The target is a solute-binding protein family 3/N-terminal domain-containing protein from Actinomycetota, possibly a single domain of it.

Target sequence: MSALDSLKGDMDPLTKRIVFTAIFTSELEKEGCSPVAAGDYAVELYTSGEYKAAGVDVIAPSGEAQKVLRQLGFTKNGDAWVNSDIDMTVRIVDESLGDEQLKRVNQIDVSGASVYLLGLEDTVLAKLRDFAFEHEVAASTWAQELVEAHPGEIDWMYLKANAEKEVMVALEGLIGELGIEEDDDDMFKAKY

Starting minibinder sequence: MRREFEDDDDEGEDRYRFTFDIQASPGGYPVWVRVQDSSGKVHRLIIFFDDRDDDDDDDDDELSIEEILEEAKARVREYLARR

Every structure and every effect on binding described here is predicted by computation, not measured.

## Step 1: W32H and R34N

Both replacements lie in the binder's third strand. W32 rests against target L14, I18, L45 and S48, while R34 forms a salt bridge with target E153 and a hydrogen bond to the P151 backbone.

The variant comes out far behind in the prediction, with no reliable binding pose. Shrinking a hydrophobic ring and removing a positive charge could each be responsible.

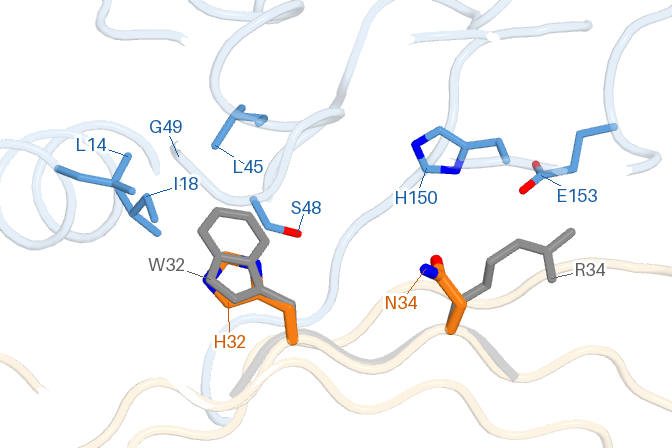
W32H and R34N laid onto the earlier pose near target L14, I18, L45 and E153, with old side chains gray, new ones orange and target residues blue. The close-ups each come from a single predicted structure, whose polar contacts are dashed; the description keeps to bonds found in a majority of the models.

## Step 2: L45K and I46M

In the binder's fourth strand, L45 leans on target D109. Its neighbor I46 pairs with the D109 backbone and packs against target I18, I108 and V110.

Predicted affinity is much lower. The binder shifts, K45 only grazes target Q107 and D109, and M46 keeps the backbone pairing and I108 but loses I18 and V110. Branched isoleucine may fit here better than flexible methionine, though the lysine could also be at fault.

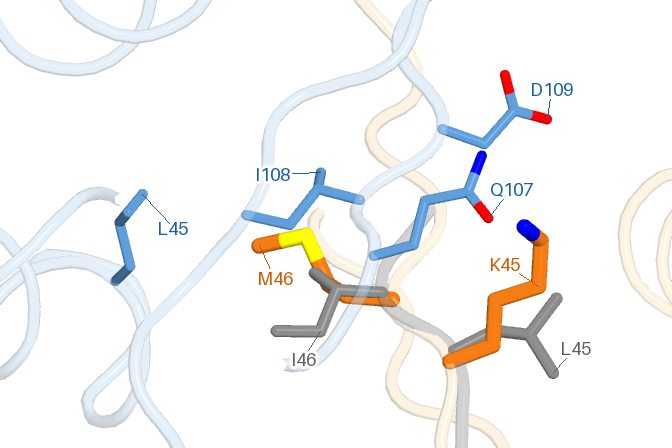
I46M and L45K near target Q107, I108 and D109, with the old binder laid onto the new pose.

## Step 3: P26R and V42T

Binder P26 sits in a loop against target D12, and V42, in the fourth strand, contacts target E153.

The calculation strongly disfavors the pair. Both new side chains make only marginal contact with those partners, and binder R34 loses its bond to target P151. Arginine near an aspartate does not guarantee a salt bridge, and small losses of packing may add up.

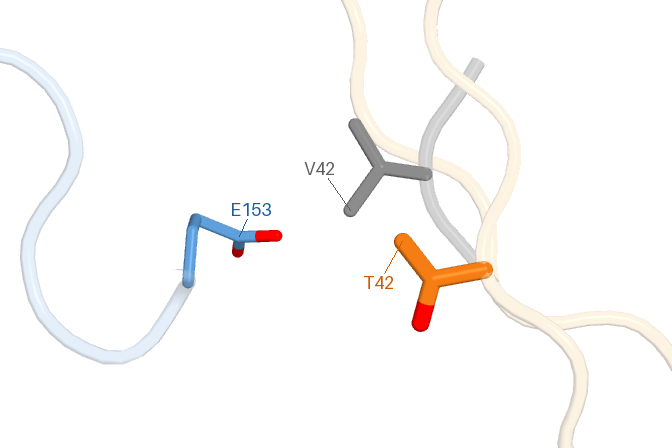
V42T beside target E153.

## Step 4: D10E and Q23D

The binder's loop residue D10 has no lasting contact with the target. Q23, in the second strand, hydrogen-bonds to the backbone of target S48.

This variant is far inferior by the score. Neither new residue engages the target, the pose moves, and binder R44 loses its backbone pairing with target D109. Aspartate is shorter than glutamine and lacks its side-chain hydrogen-bond donor, a plausible cause that is not tested apart from D10E.

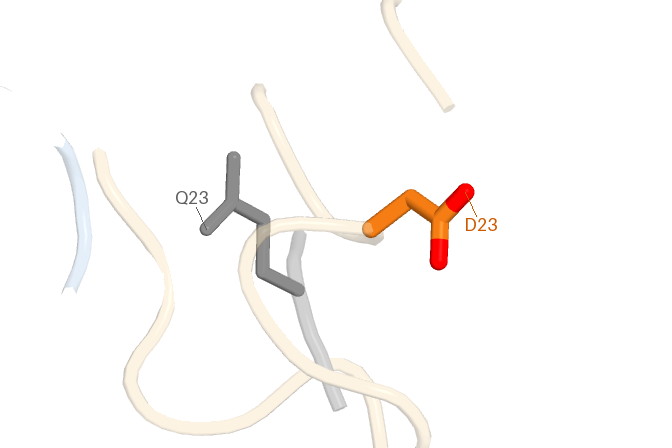
Q23D, with the old binder laid onto the new pose and no target residue near enough to draw.

## Step 5: Q23K

The same binder glutamine, bonded to the target's S48 backbone, now becomes lysine.

Predicted affinity is about the same, so the starting design remains the incumbent. K23 packs against S48 and forms a salt bridge with target E50, but the binder loses hydrogen bonds to target H150 and P151. The gains and losses may cancel. The nearby E50 also suggests why aspartate could be unwelcome here.

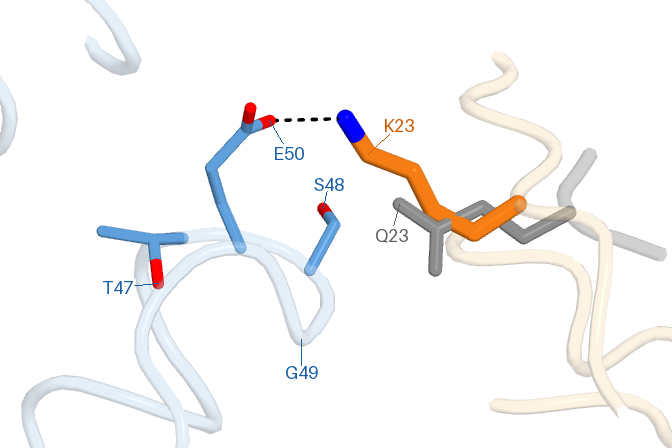
Q23K beside target T47, S48, G49 and E50.

## Step 6: P26G and W32H

Binder P26, which touches target D12, becomes glycine. W32, lying against target L14, I18, L45 and S48, again becomes histidine.

The combination is expected to reduce affinity sharply, and no dependable pose emerges. Both W32H variants share this fate, hinting that a small polar ring serves the hydrophobic patch poorly. However, W32H never appears alone, and glycine may also loosen the loop.

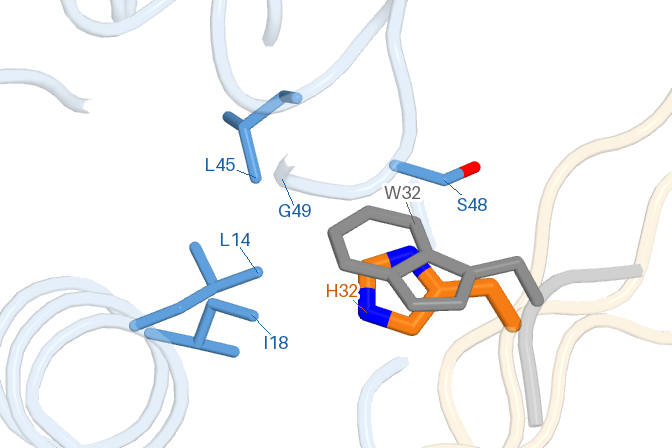
W32H near target L14, I18, L45, S48 and G49.

## Step 7: D10P

Proline replaces binder D10, a loop residue with no regular partner on the target.

The variant comes out level with the incumbent in the prediction and is not kept. P10 also stays clear of the target. This position seems indifferent to charge and stiffness, which points to Q23D as the likelier problem in step 4.

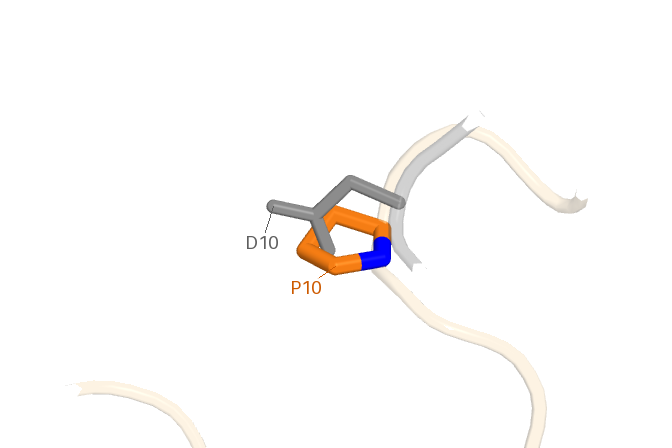
D10P, with no target residue close enough to be shown.

## Step 8: R2K

R2, in the binder's first strand, only brushes target A149.

The calculation finds little to choose between the two, and the incumbent stands. K2 makes no steady contact, although binder I46 gains a backbone hydrogen bond with target S111. Exchanging positive side chains at the interface's edge apparently matters little.

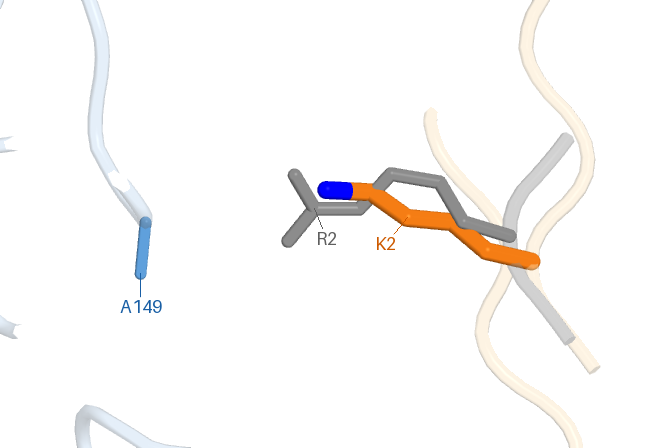
R2K near target A149.

## Step 9: R34K

Binder R34 packs against target E153, forms a salt bridge with it, and hydrogen-bonds to the P151 backbone.

Lysine is superior by the score, and R34K is carried forward in the new incumbent. K34 keeps the salt bridge and hydrogen-bonds to target H150. Binder R44 gives up its own bond to H150 and packs against target N106, while binder D21 adds packing on target S48. The slimmer lysine may share the space around E153 more comfortably with R44 while supplying the same charge.

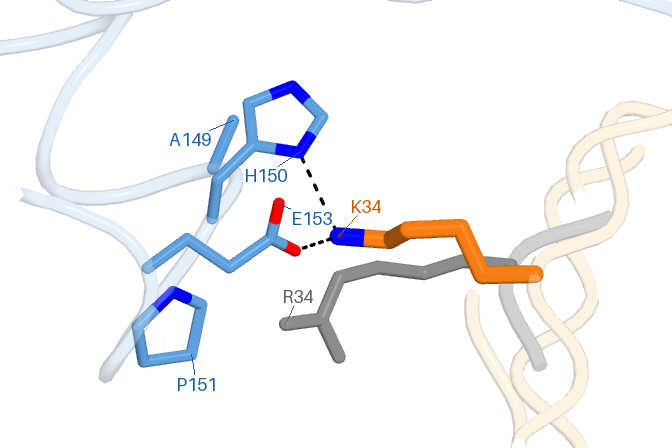
R34K among target A149, H150, P151 and E153.

## Step 10: I46Q and R52K

In the incumbent, binder I46 contacts target I18 and I108 and pairs with the D109 backbone. The binder's loop residue R52 just grazes target D10.

The variant falls far behind in the prediction and has no trustworthy pose. R52K is a conservative, peripheral change, so suspicion falls on placing a polar amide against the target's isoleucines, though that effect is not isolated.

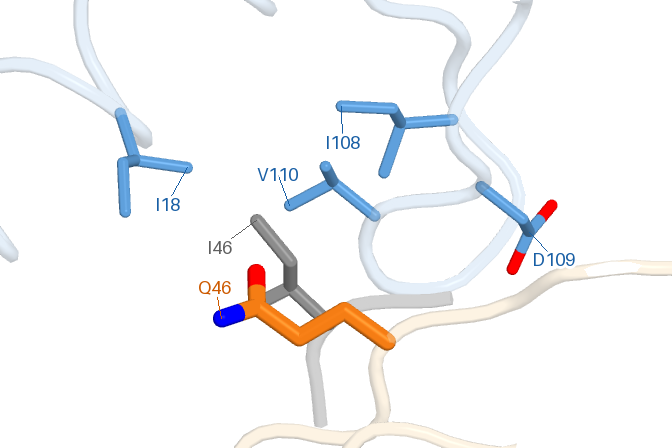
I46Q laid onto the earlier pose near target I18, I108, D109 and V110.

## Step 11: R2L and R44K

Binder R2 now packs on target A149 and hydrogen-bonds to its backbone. R44 lies against target N106 and I108, pairs with the D109 backbone and forms a salt bridge with E153.

Predicted affinity drops steeply. L2 touches target P151 instead, and K44 keeps the salt bridge and pairing but leaves I108. The binder shifts, separating its D21 from target S48 and its W32 from target L14. Charge alone may be insufficient at position 44, although R2L could also contribute.

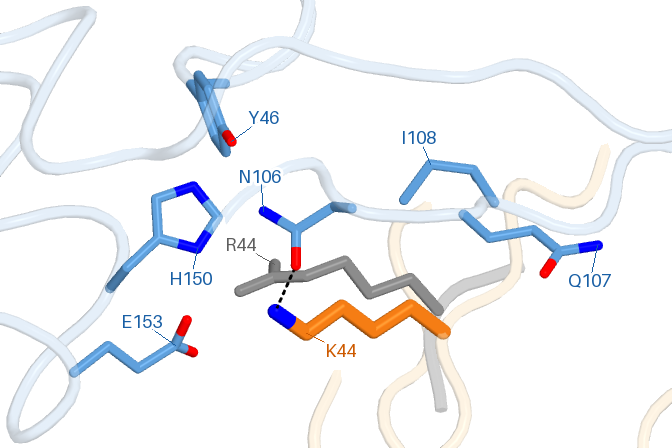
R44K near target N106, I108, H150 and E153.

## Step 12: G28N

G28, in the binder's third strand, makes no sustained contact with the target.

Asparagine is heavily disfavored by the calculation. It skims target T15, and binder R82 gains a salt bridge with target D109. These contacts do not explain the loss; perhaps the backbone here needs glycine's unusual freedom.

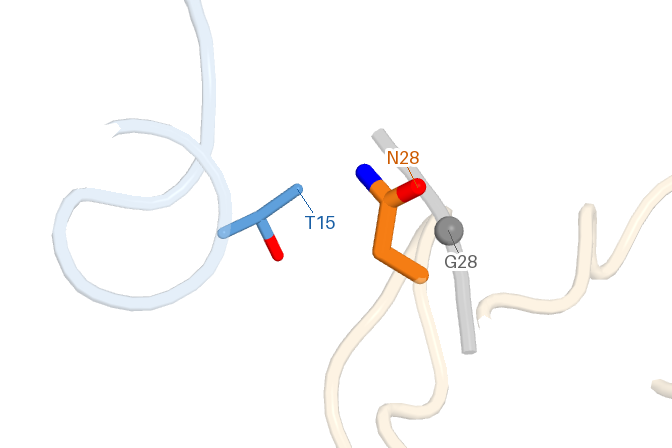
G28N beside target T15.

## Step 13: R2Y and L45I

These replacements alter binder R2, bonded to the target's A149 backbone, and binder L45, which rests on target D109.

The result is markedly inferior by the score. Y2 finds no steady partner, I45 still touches D109, and the pose shifts. With step 11, this suggests that position 2 prefers a positive side chain, but both steps include a second replacement.

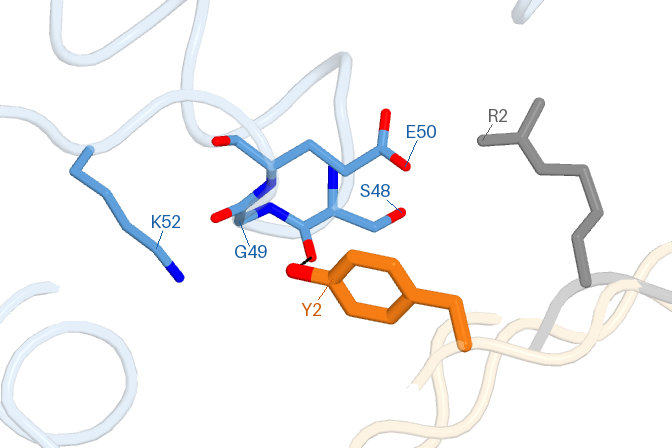
R2Y near target S48, G49, E50 and K52, with the old binder laid onto the new pose.

## Step 14: G27D

Binder G27 is a loop residue without a consistent target contact.

The replacement is expected to reduce affinity, even though D27 packs on target M11 and hydrogen-bonds to the D12 backbone. An acid close to target D10 and D12, or the loss of a flexible glycine, may cost more than those contacts return.

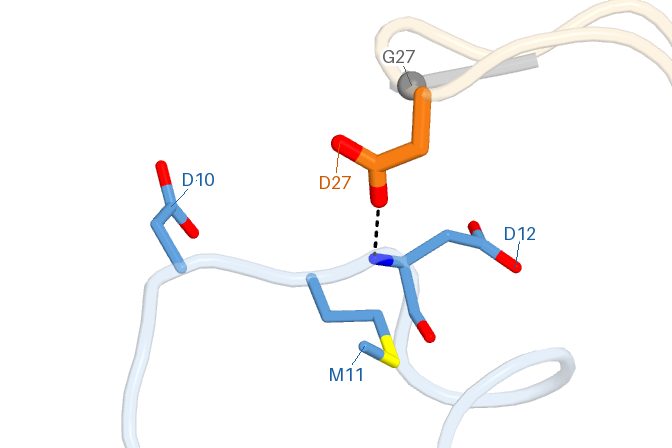
G27D near target D10, M11 and D12.

## Step 15: R44N

Binder R44, which touches target N106 and I108, pairs with D109 and forms a salt bridge with E153, is now replaced alone.

Asparagine comes out behind in the prediction. It retains I108 and the backbone pairing but loses N106 and the salt bridge, and the shifted pose takes binder W32 off target L14 and S48. Since the lysine variant also shifts, arginine's reach and broad charged tip probably help hold the binder in place.

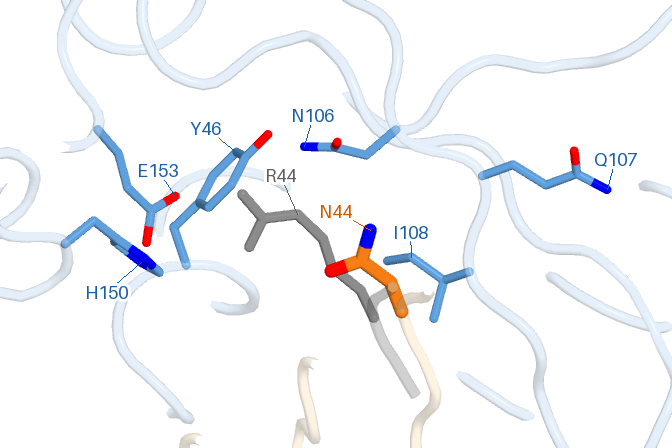
R44N near target N106, I108, H150 and E153.

## Step 16: S25V and W32F

The binder's loop residue S25 lies against target D12. In the incumbent, W32 contacts target L14 and S48.

Predicted affinity is higher, and both replacements join R34K in the new incumbent. V25 still packs on D12, while F32 keeps L14 and S48 and regains target I18 and L45. Phenylalanine is smaller than tryptophan and less polar than histidine, so it may settle better into this patch. The gain cannot be divided between the two replacements.

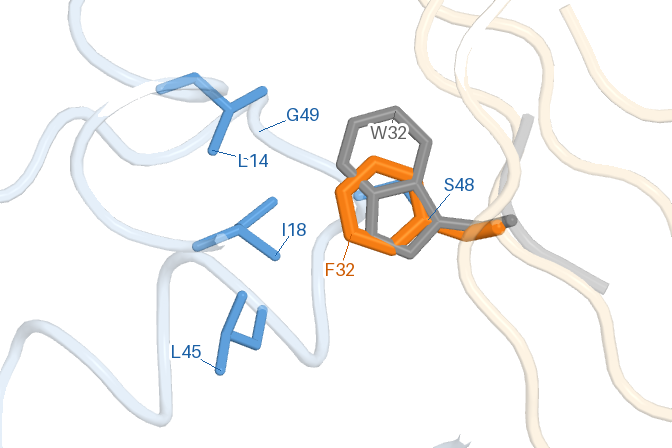
W32F against target L14, I18, L45, S48 and G49.

## Step 17: F48H and Y79K

F48, in the binder's fourth strand, covers target T15, I18, V19 and V110. Y79, on the binder's helix, rests against target D109.

The calculation disfavors this variant by a wide margin. H48 keeps T15 and makes a backbone hydrogen bond to target S111 but loses I18, V19 and V110, while K79 scarcely reaches D109. Lost hydrophobic packing is the likely cost, with a possible contribution from Y79K.

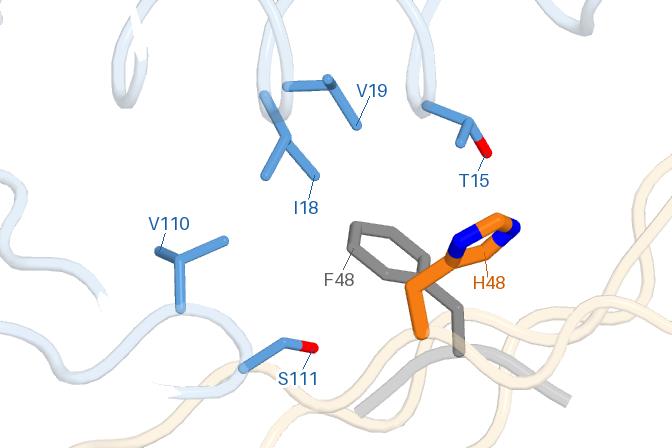
F48H near target T15, I18, V19, V110 and S111.

## What the predictions favor

The best design is the incumbent from step 16, carrying S25V, W32F and R34K. It comes out far ahead of the start in the prediction, and its interface is modelled with confidence.

Final sequence: MRREFEDDDDEGEDRYRFTFDIQAVPGGYPVFVKVQDSSGKVHRLIIFFDDRDDDDDDDDDELSIEEILEEAKARVREYLARR

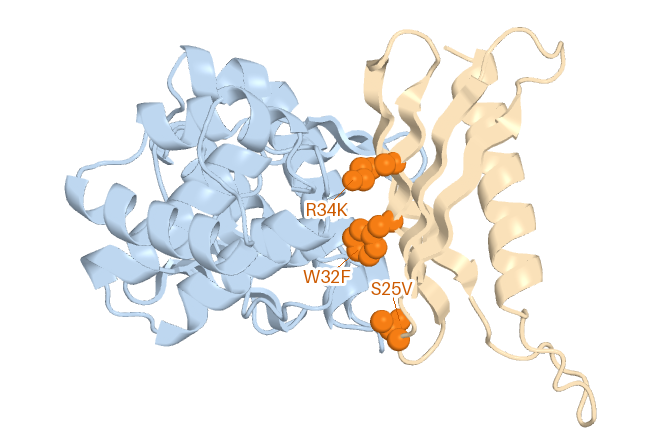
The final complex, with the target pale blue, the binder pale orange and side chains that differ from the start as orange spheres.

The predictions favor a binder strand that pairs with the target's D109 backbone through positions 44 and 46, supported by nonpolar side chains. Binder F32 covers target L14, I18 and L45, I46 meets I18 and I108, and F48 covers T15, I18, V19 and V110. Binder L45 and Y79 pack against D109 itself.

Target E153 is best served by positive side chains, lysine at binder position 34 and arginine at 44. At the edges, binder D21 and Q23 hydrogen-bond to the target's S48–G49 loop, R2 reaches target A149, and V25 rests on target D12. Lysine is tolerated at positions 2 and 23 of the starting design.

The calculations argue against polar residues at binder positions 32, 46 and 48 and an acid at 23, although that evidence comes from paired replacements. Single replacements argue more directly against asparagine at 44 and for keeping the glycines at 27 and 28, even when a larger residue adds contacts.